The target is the sporulation inhibitor of replication protein SirA from Virgibacillus.

Target sequence: MDAYSIYWIKEEVAAHYFHKSNLLYHFFKDYRNDLSNDILKKQFNYITRSFPESRLISHIKNYYNNAFMLQFNGSQLIIHQKKTYISLHMDEKQLKFRCNSLQDAEEILFPMLRSFHSNLFITGRNVNNFGWISPIITSNHGNQSEQVLYSFL

Starting minibinder sequence: MSREDLKEFLGFAYFLQRFGYEALEEEVEKGEEAAENLEAEEVEEIVKEEVEKAPTVSDLERAILRKFGKNILKNLDNLIKAARKLLA

The two are predicted to dock like this:
């Protein structure tokens, strides 16, 4: 399974760096690789917003209908639809999810997140994939040569 | 200004260190062109004066961008030092 982090980017940073997503990706990569670095921590805190967990949980519950099964365990959520399953972990400054493909995430997770907010930036944790959730080009299912999160880089 | 506001201002200075001022270019273009390579004491005096004037951290950030203009990156090390001193 591929693992991803989602960051909520401040409006002015998102607006200016929309076409410079590689710079944001490299920053978040540096941040993850050196969590003891006080400068990276301050930079991270300056450019990101905090997720309001209770508001996000309410949004999730209101978004999904009876075709989905939601399993909450504290800050963890599992979303089931048919054969597809996405696990989501909610932290204050990031969301983490695991999926078999970004096509699965586009089908069951990303539409809900887009209705929450547009300035969400997605980075792969164990894959070299990144981009803005809106607009996002989904990977073709079964096409191993293509992983695309965005259409304008 | 509160201690939390000053921590946010230090974050602003570190943001400039990594990302430059491109996201804030409109405000920079309105600014004066402070001398290149001001002395640490001169930068500290500017920062202290603007901290006293500004009602919010956003107002302080805007004032600093305008005061240094395009030369803000050339004075950034001294700006960071001044911000850290305010928190000491």
């Amino acid at each position: 399974m591929d693992a991803y982090s989602i960051y909520w980017i401040k409006e002015e940073v998102a607006a200016h760096y929309f076409h410079k997503s590689n710079l944001l990706y490299h920053f978040f990569k540096d941040y993850r690789n050196d969590l003891s670095n006080d400068i990276l921590k301050k930079q991270f805190n300056y450019i990101t917003r905090s997720f309001p967990e209770s508001r996000l949980i309410s949004h999730i519950k209101n978004y999904y209908n009876n075709a989905f099964m939601l399993q909450f365990n504290g800050s963890q959520l599992i979303i089931h639809q048919k054969k597809t399953y996405i696990s989501l972990h909610m932290d204050e400054k990031q969301l983490k999810f695991r999926c078999n493909s970004l096509q699965d995430a586009e089908e069951i997770l990303f539409p809900m997140l887009r209705s929450f907010h547009s300035n969400l930036f997605i980075t792969g944790r164990n894959v070299n994939n990144f981009g803005w959730i809106s607009p996002i080009i989904t990977s073709n299912h079964g096409n191993q040569s293509e992983q695309v999160l965005y259409s304008f880089l | 200004m509160s201690r939390e506001d000053l921590k946010e201002f230090l974050g602003f200075a570190y943001f400039l260190q990594r990302f430059g001022y491109e996201a804030l270019e409109e405000e920079v273009e309105k600014g004066e062109e402070a001398a290149e390579n001001l002395e640490a004491e001169e930068v500290e005096e500017i920062v202290k004066e603007e901290v006293e004037k500004a009602p919010t951290v956003s107002d302080l950030e805007r004032a600093i961008l305008r005061k240094f203009g395009k030369n803000i990156l050339k004075n950034l090390d001294n700006l960071i030092k001044a911000a850290r001193k305010l928190l000491a």

Every structure here is computed, and every verdict on binding comes from a predicted interface score, not a measurement.

## Variant 1: F12Y/A23Q

In the starting binder, F12 in helix 1 rests on target Y46, and loop residue A23 lies against target H16. Together, F12Y/A23Q are predicted to diminish binding sharply, so the start remains the best design so far. The variant has no reliable placement on SirA. Both swaps add bulk and polarity at packing sites, and either could be responsible.

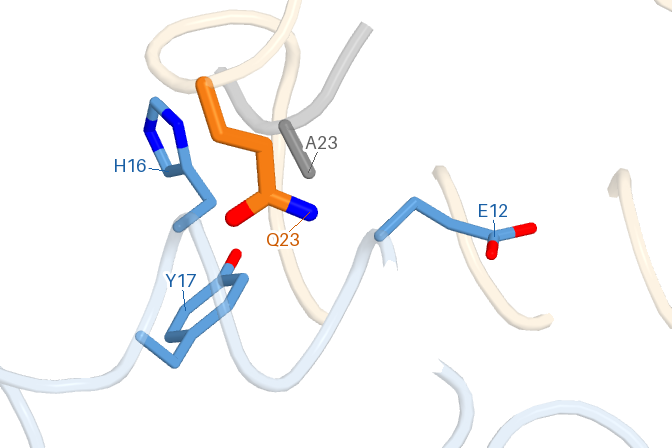
A23Q overlaid on the earlier design's pose, with the old side chain gray, the new one orange, and target E12, H16 and Y17 blue. Each close-up shows one of several predicted models, with close polar atoms joined by dashes; some don't hold up in repeat predictions, and the text doesn't count them.

## Variant 2: F15L/E22D

These swaps shorten binder F15, which packs from helix 1 against target Y46 and I47, and loop residue E22, which touches target H16 and forms a salt bridge with K20. Predicted affinity falls steeply, and neither swap is kept. The bound arrangement is uncertain. Leucine may underfill the ring's space, or aspartate may fall short of the lysine.

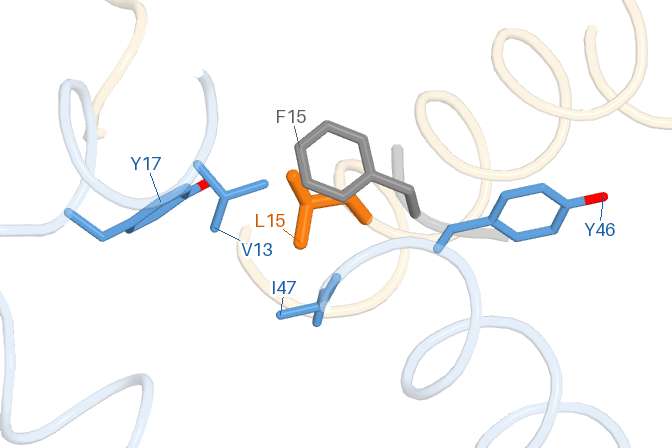
F15L with target V13, Y17, Y46 and I47.

## Variant 3: Y14R

Y14R replaces a helix 1 tyrosine that lies against target I39 and K42 and has a backbone hydrogen bond with Q43. The variant is far inferior by the score and is dropped. No dependable complex emerges. Arginine probably covers the nonpolar surface less well than a ring, and it may be repelled by target K42.

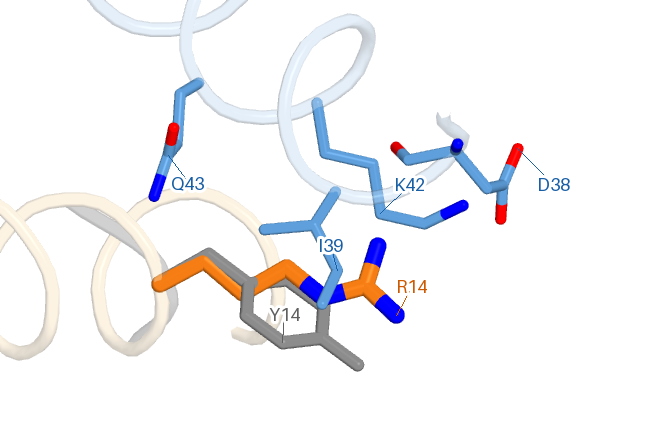
Y14R overlaid on the earlier design's pose, with target D38, I39, K42 and Q43.

## Variant 4: F19Y

Binder F19, in helix 1, nestles among target Y17, F27 and I47 and shares a backbone hydrogen bond with Y17. F19Y adds only a hydroxyl, and the modelled interaction gets much weaker, leaving the start in the lead. The new contacts cannot be assigned with confidence. This largely hydrophobic patch may offer the hydroxyl neither room nor a partner.

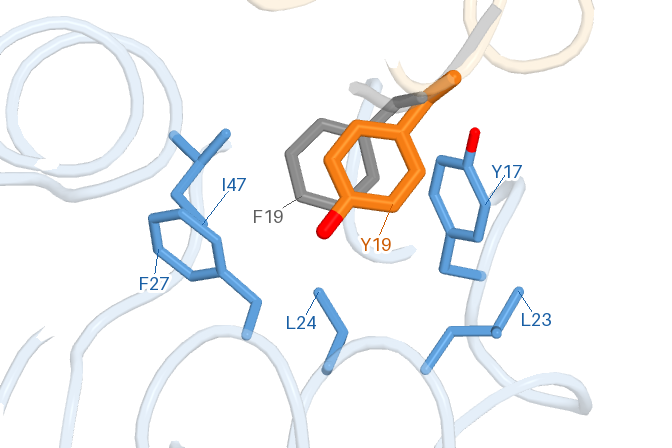
F19Y among target Y17, L23, L24, F27 and I47.

## Variant 5: L24F

L24F changes a binder loop leucine that makes no consistent contact with SirA. The swap is predicted to boost binding greatly, and this becomes the best design so far. The new ring only grazes target Y46, too little to explain the size of the gain. It may help organize the binder's own loop.

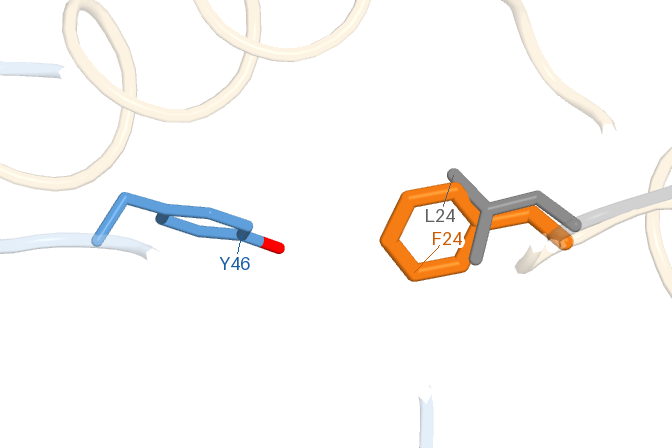
L24F beside target Y46.

## Variant 6: A23F

On the L24F background, A23F enlarges the loop alanine that sits against target H16. This variant is predicted to bind far worse and is set aside. The phenylalanine reaches target E12, V13 and H16, but binder F15 loses a contact with target V13. The ring plausibly gains its contacts by disturbing the fit of helix 1.

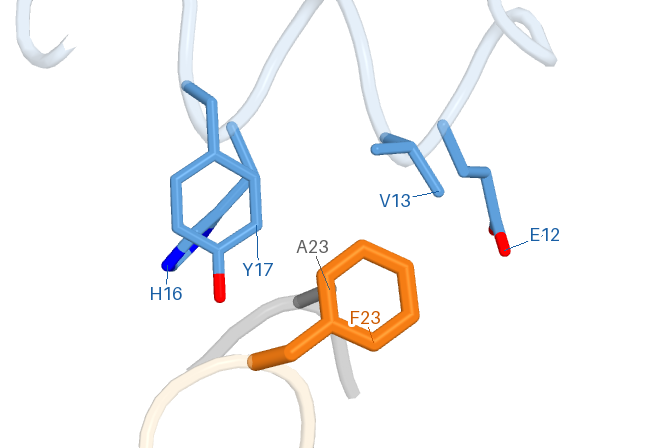
A23F with target E12, V13, H16 and Y17.

## Variant 7: E61Y

Binder E61, in helix 4, both hydrogen bonds to target Y46 and packs against it. With E61Y, predicted affinity falls a long way, so glutamate stays. The tyrosine still touches Y46, but the hydrogen bond is gone. Binder E8 also loses its contact with Y46, while binder F24 gains one with target E12. A carboxylate seems a better partner for Y46 here than another bulky ring.

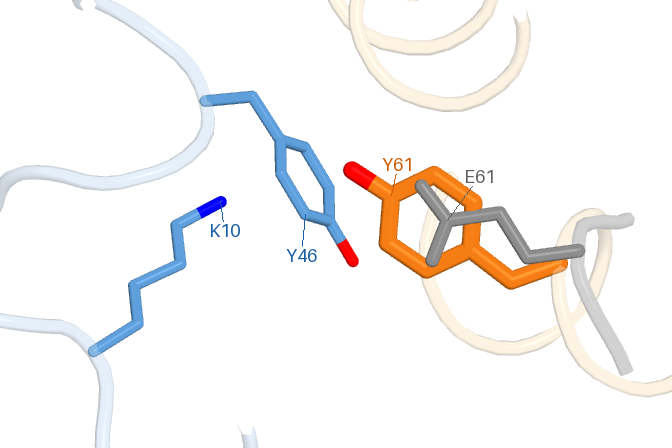
E61Y near target K10 and Y46.

## Variant 8: E22G

E22G removes the binder loop side chain that forms a salt bridge with target K20. The modelled interaction gets stronger, and the swap joins L24F in the best design so far. In place of the salt bridge, G22 makes a backbone hydrogen bond to target H16. Glycine allows backbone angles that other residues disfavor, which may let the loop settle against the histidine.

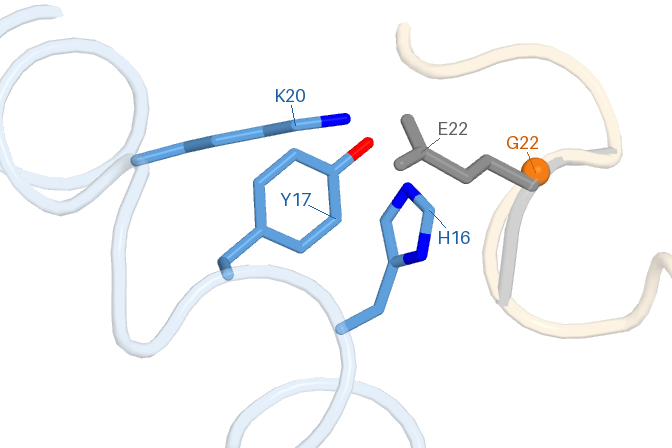
E22G with target H16, Y17 and K20.

## Variant 9: F15S/Q17W

Both swaps lie in binder helix 1, where F15 now contacts target V13, Y46 and I47, and Q17 just brushes target I39 and Q43. By the score, F15S/Q17W is greatly inferior and goes no further. The prediction gives no trustworthy pose. Serine would leave a hydrophobic patch uncovered, although crowding by tryptophan could also contribute.

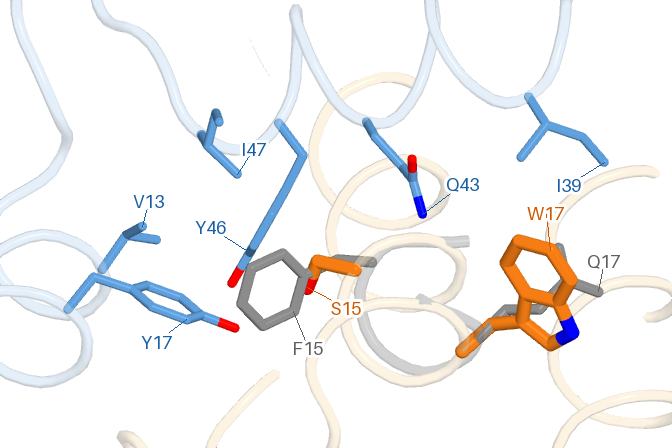
F15S/Q17W with target V13, Y17, I39, Q43, Y46 and I47.

## Variant 10: L10Y/F15M

In helix 1, binder L10 leans on target K42, while F15 spans target V13, Y46 and I47. L10Y/F15M is predicted to bind much worse, and both swaps are discarded. Y10 keeps the K42 contact, but M15 retains only Y46, and binder F19 picks up target L24. The lost packing suggests that flexible methionine cannot stand in for a broad ring, though the swaps are not tested apart.

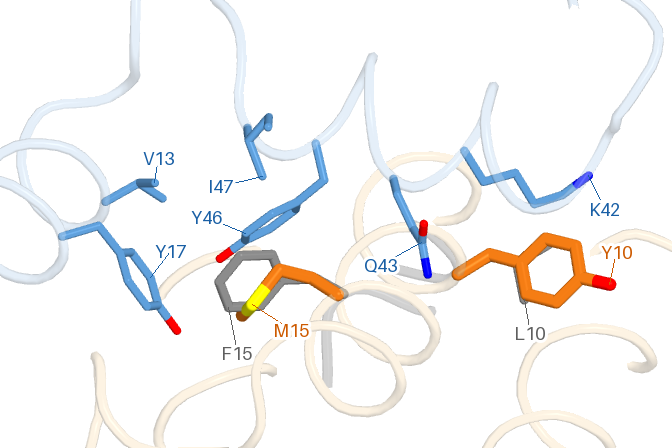
L10Y/F15M with target V13, Y17, K42, Q43, Y46 and I47.

## Variant 11: A23R/E61D

This pair alters binder A23, the loop contact with target H16, and E61, the helix 4 hydrogen bond partner of target Y46. The modelled interaction becomes far weaker, so E22G/L24F remains the best design so far. The binder cannot be placed reliably. Arginine may crowd the histidine, or aspartate may be too short to reach the tyrosine.

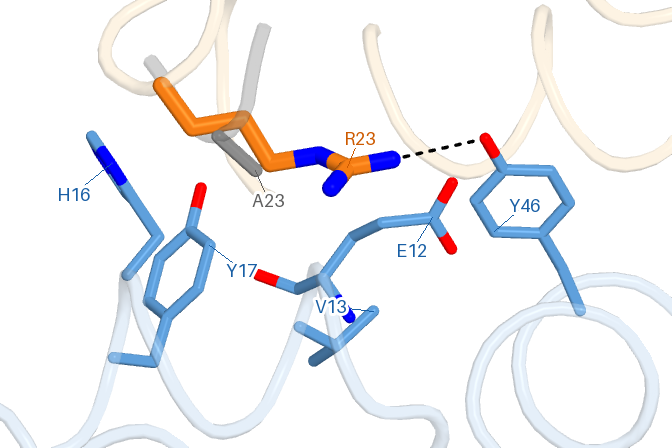
A23R with target E12, V13, H16, Y17 and Y46.

## Variant 12: F24Y/S58K

Binder loop residue F24 now packs against target E12 and Y46, whereas S58 in helix 4 has no lasting contact with SirA. Predicted affinity rises with F24Y/S58K, and both swaps are carried forward. Y24 stays against E12 and hydrogen bonds to Y46, while K58 only skims E12. The new hydrogen bond is a plausible cause, but lysine's attraction to the glutamate could also help, so neither swap can take sole credit.

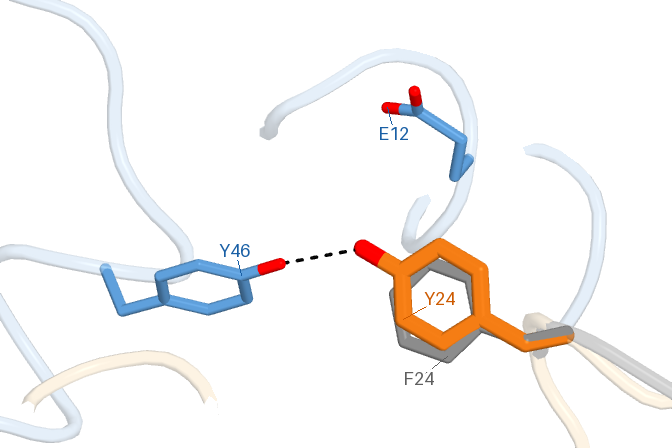
F24Y beside target E12 and Y46.

## Variant 13: L10V

L10V trims the helix 1 leucine that meets target K42. Predicted binding is essentially unchanged, and the best design so far keeps leucine. Valine touches the same lysine, which suggests that a smaller nonpolar side chain is enough here.

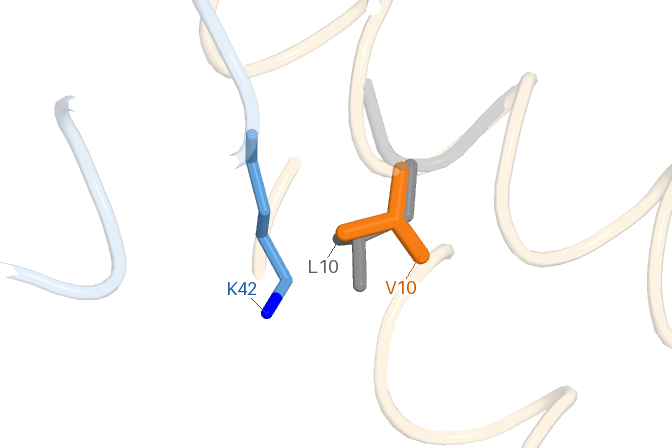
L10V next to target K42.

## Variant 14: Y14E

Y14E puts an acid in place of the helix 1 ring that covers target I39 and K42, at the position with a backbone hydrogen bond to Q43. It is predicted to diminish binding severely and is not retained. No convincing bound structure results, even though glutamate could in principle pair with K42. Since both charges fare badly at this position, the ring's packing is probably what matters.

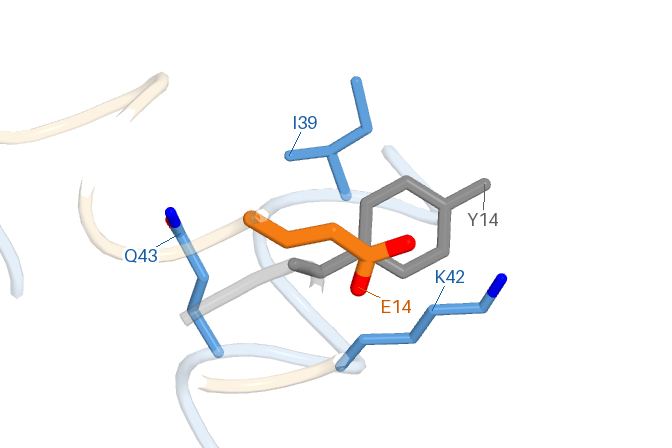
Y14E with target I39, K42 and Q43.

## Variant 15: A23R

A23R, this time alone, replaces the loop alanine against target H16. The variant is predicted to bind far worse, so alanine stays. Its position on SirA is unresolved. In this background arginine does the damage without E61D, and the results with glutamine and phenylalanine also fit a site with little spare room.

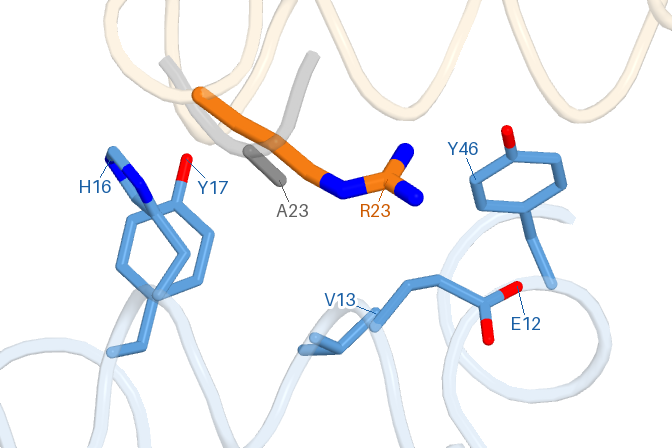
A23R among target E12, V13, H16, Y17 and Y46.

## The overall best design

The best design carries E22G/L24Y/S58K relative to the start and is far superior to it by the score, with a confidently predicted interface.

Final sequence: MSREDLKEFLGFAYFLQRFGYGAYEEEVEKGEEAAENLEAEEVEEIVKEEVEKAPTVKDLERAILRKFGKNILKNLDNLIKAARKLLA

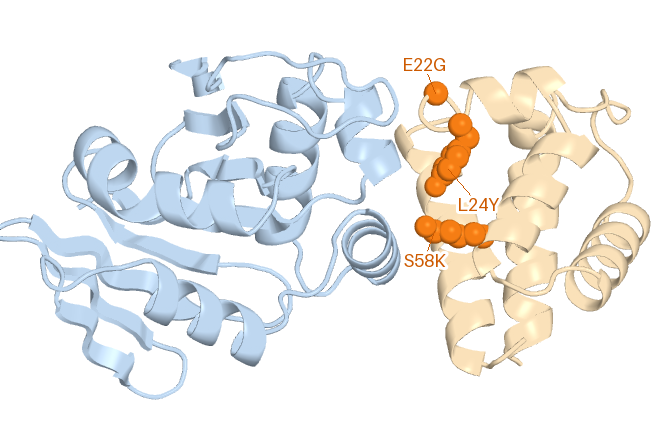
The whole final complex, with the target pale blue, the binder pale orange and the side chains that differ from the start as orange spheres.

## What SirA wants from a binder

The predictions favor an aromatic face on binder helix 1: F12 on target Y46, Y14 on target I39 and K42, F15 across target V13, Y46 and I47, and F19 against target Y17, F27 and I47. Salt bridges from binder E8 to target K10 and from binder R18 to target D30 flank this face, although neither position is varied here. Binder position 10 accepts leucine or valine.

In the binder loop, the models prefer glycine at 22 and alanine at 23, both close to target H16, followed by an aromatic residue at 24. Binder Y24 and E61 each hydrogen bond to target Y46, a hub of the interface, though Y24 is assessed only together with K58.

The predictions argue against charge at binder position 14, a hydroxyl on F19, bulk at 23 and tyrosine at 61. Replacing the F15 ring also looks costly, although each such variant carries a second swap.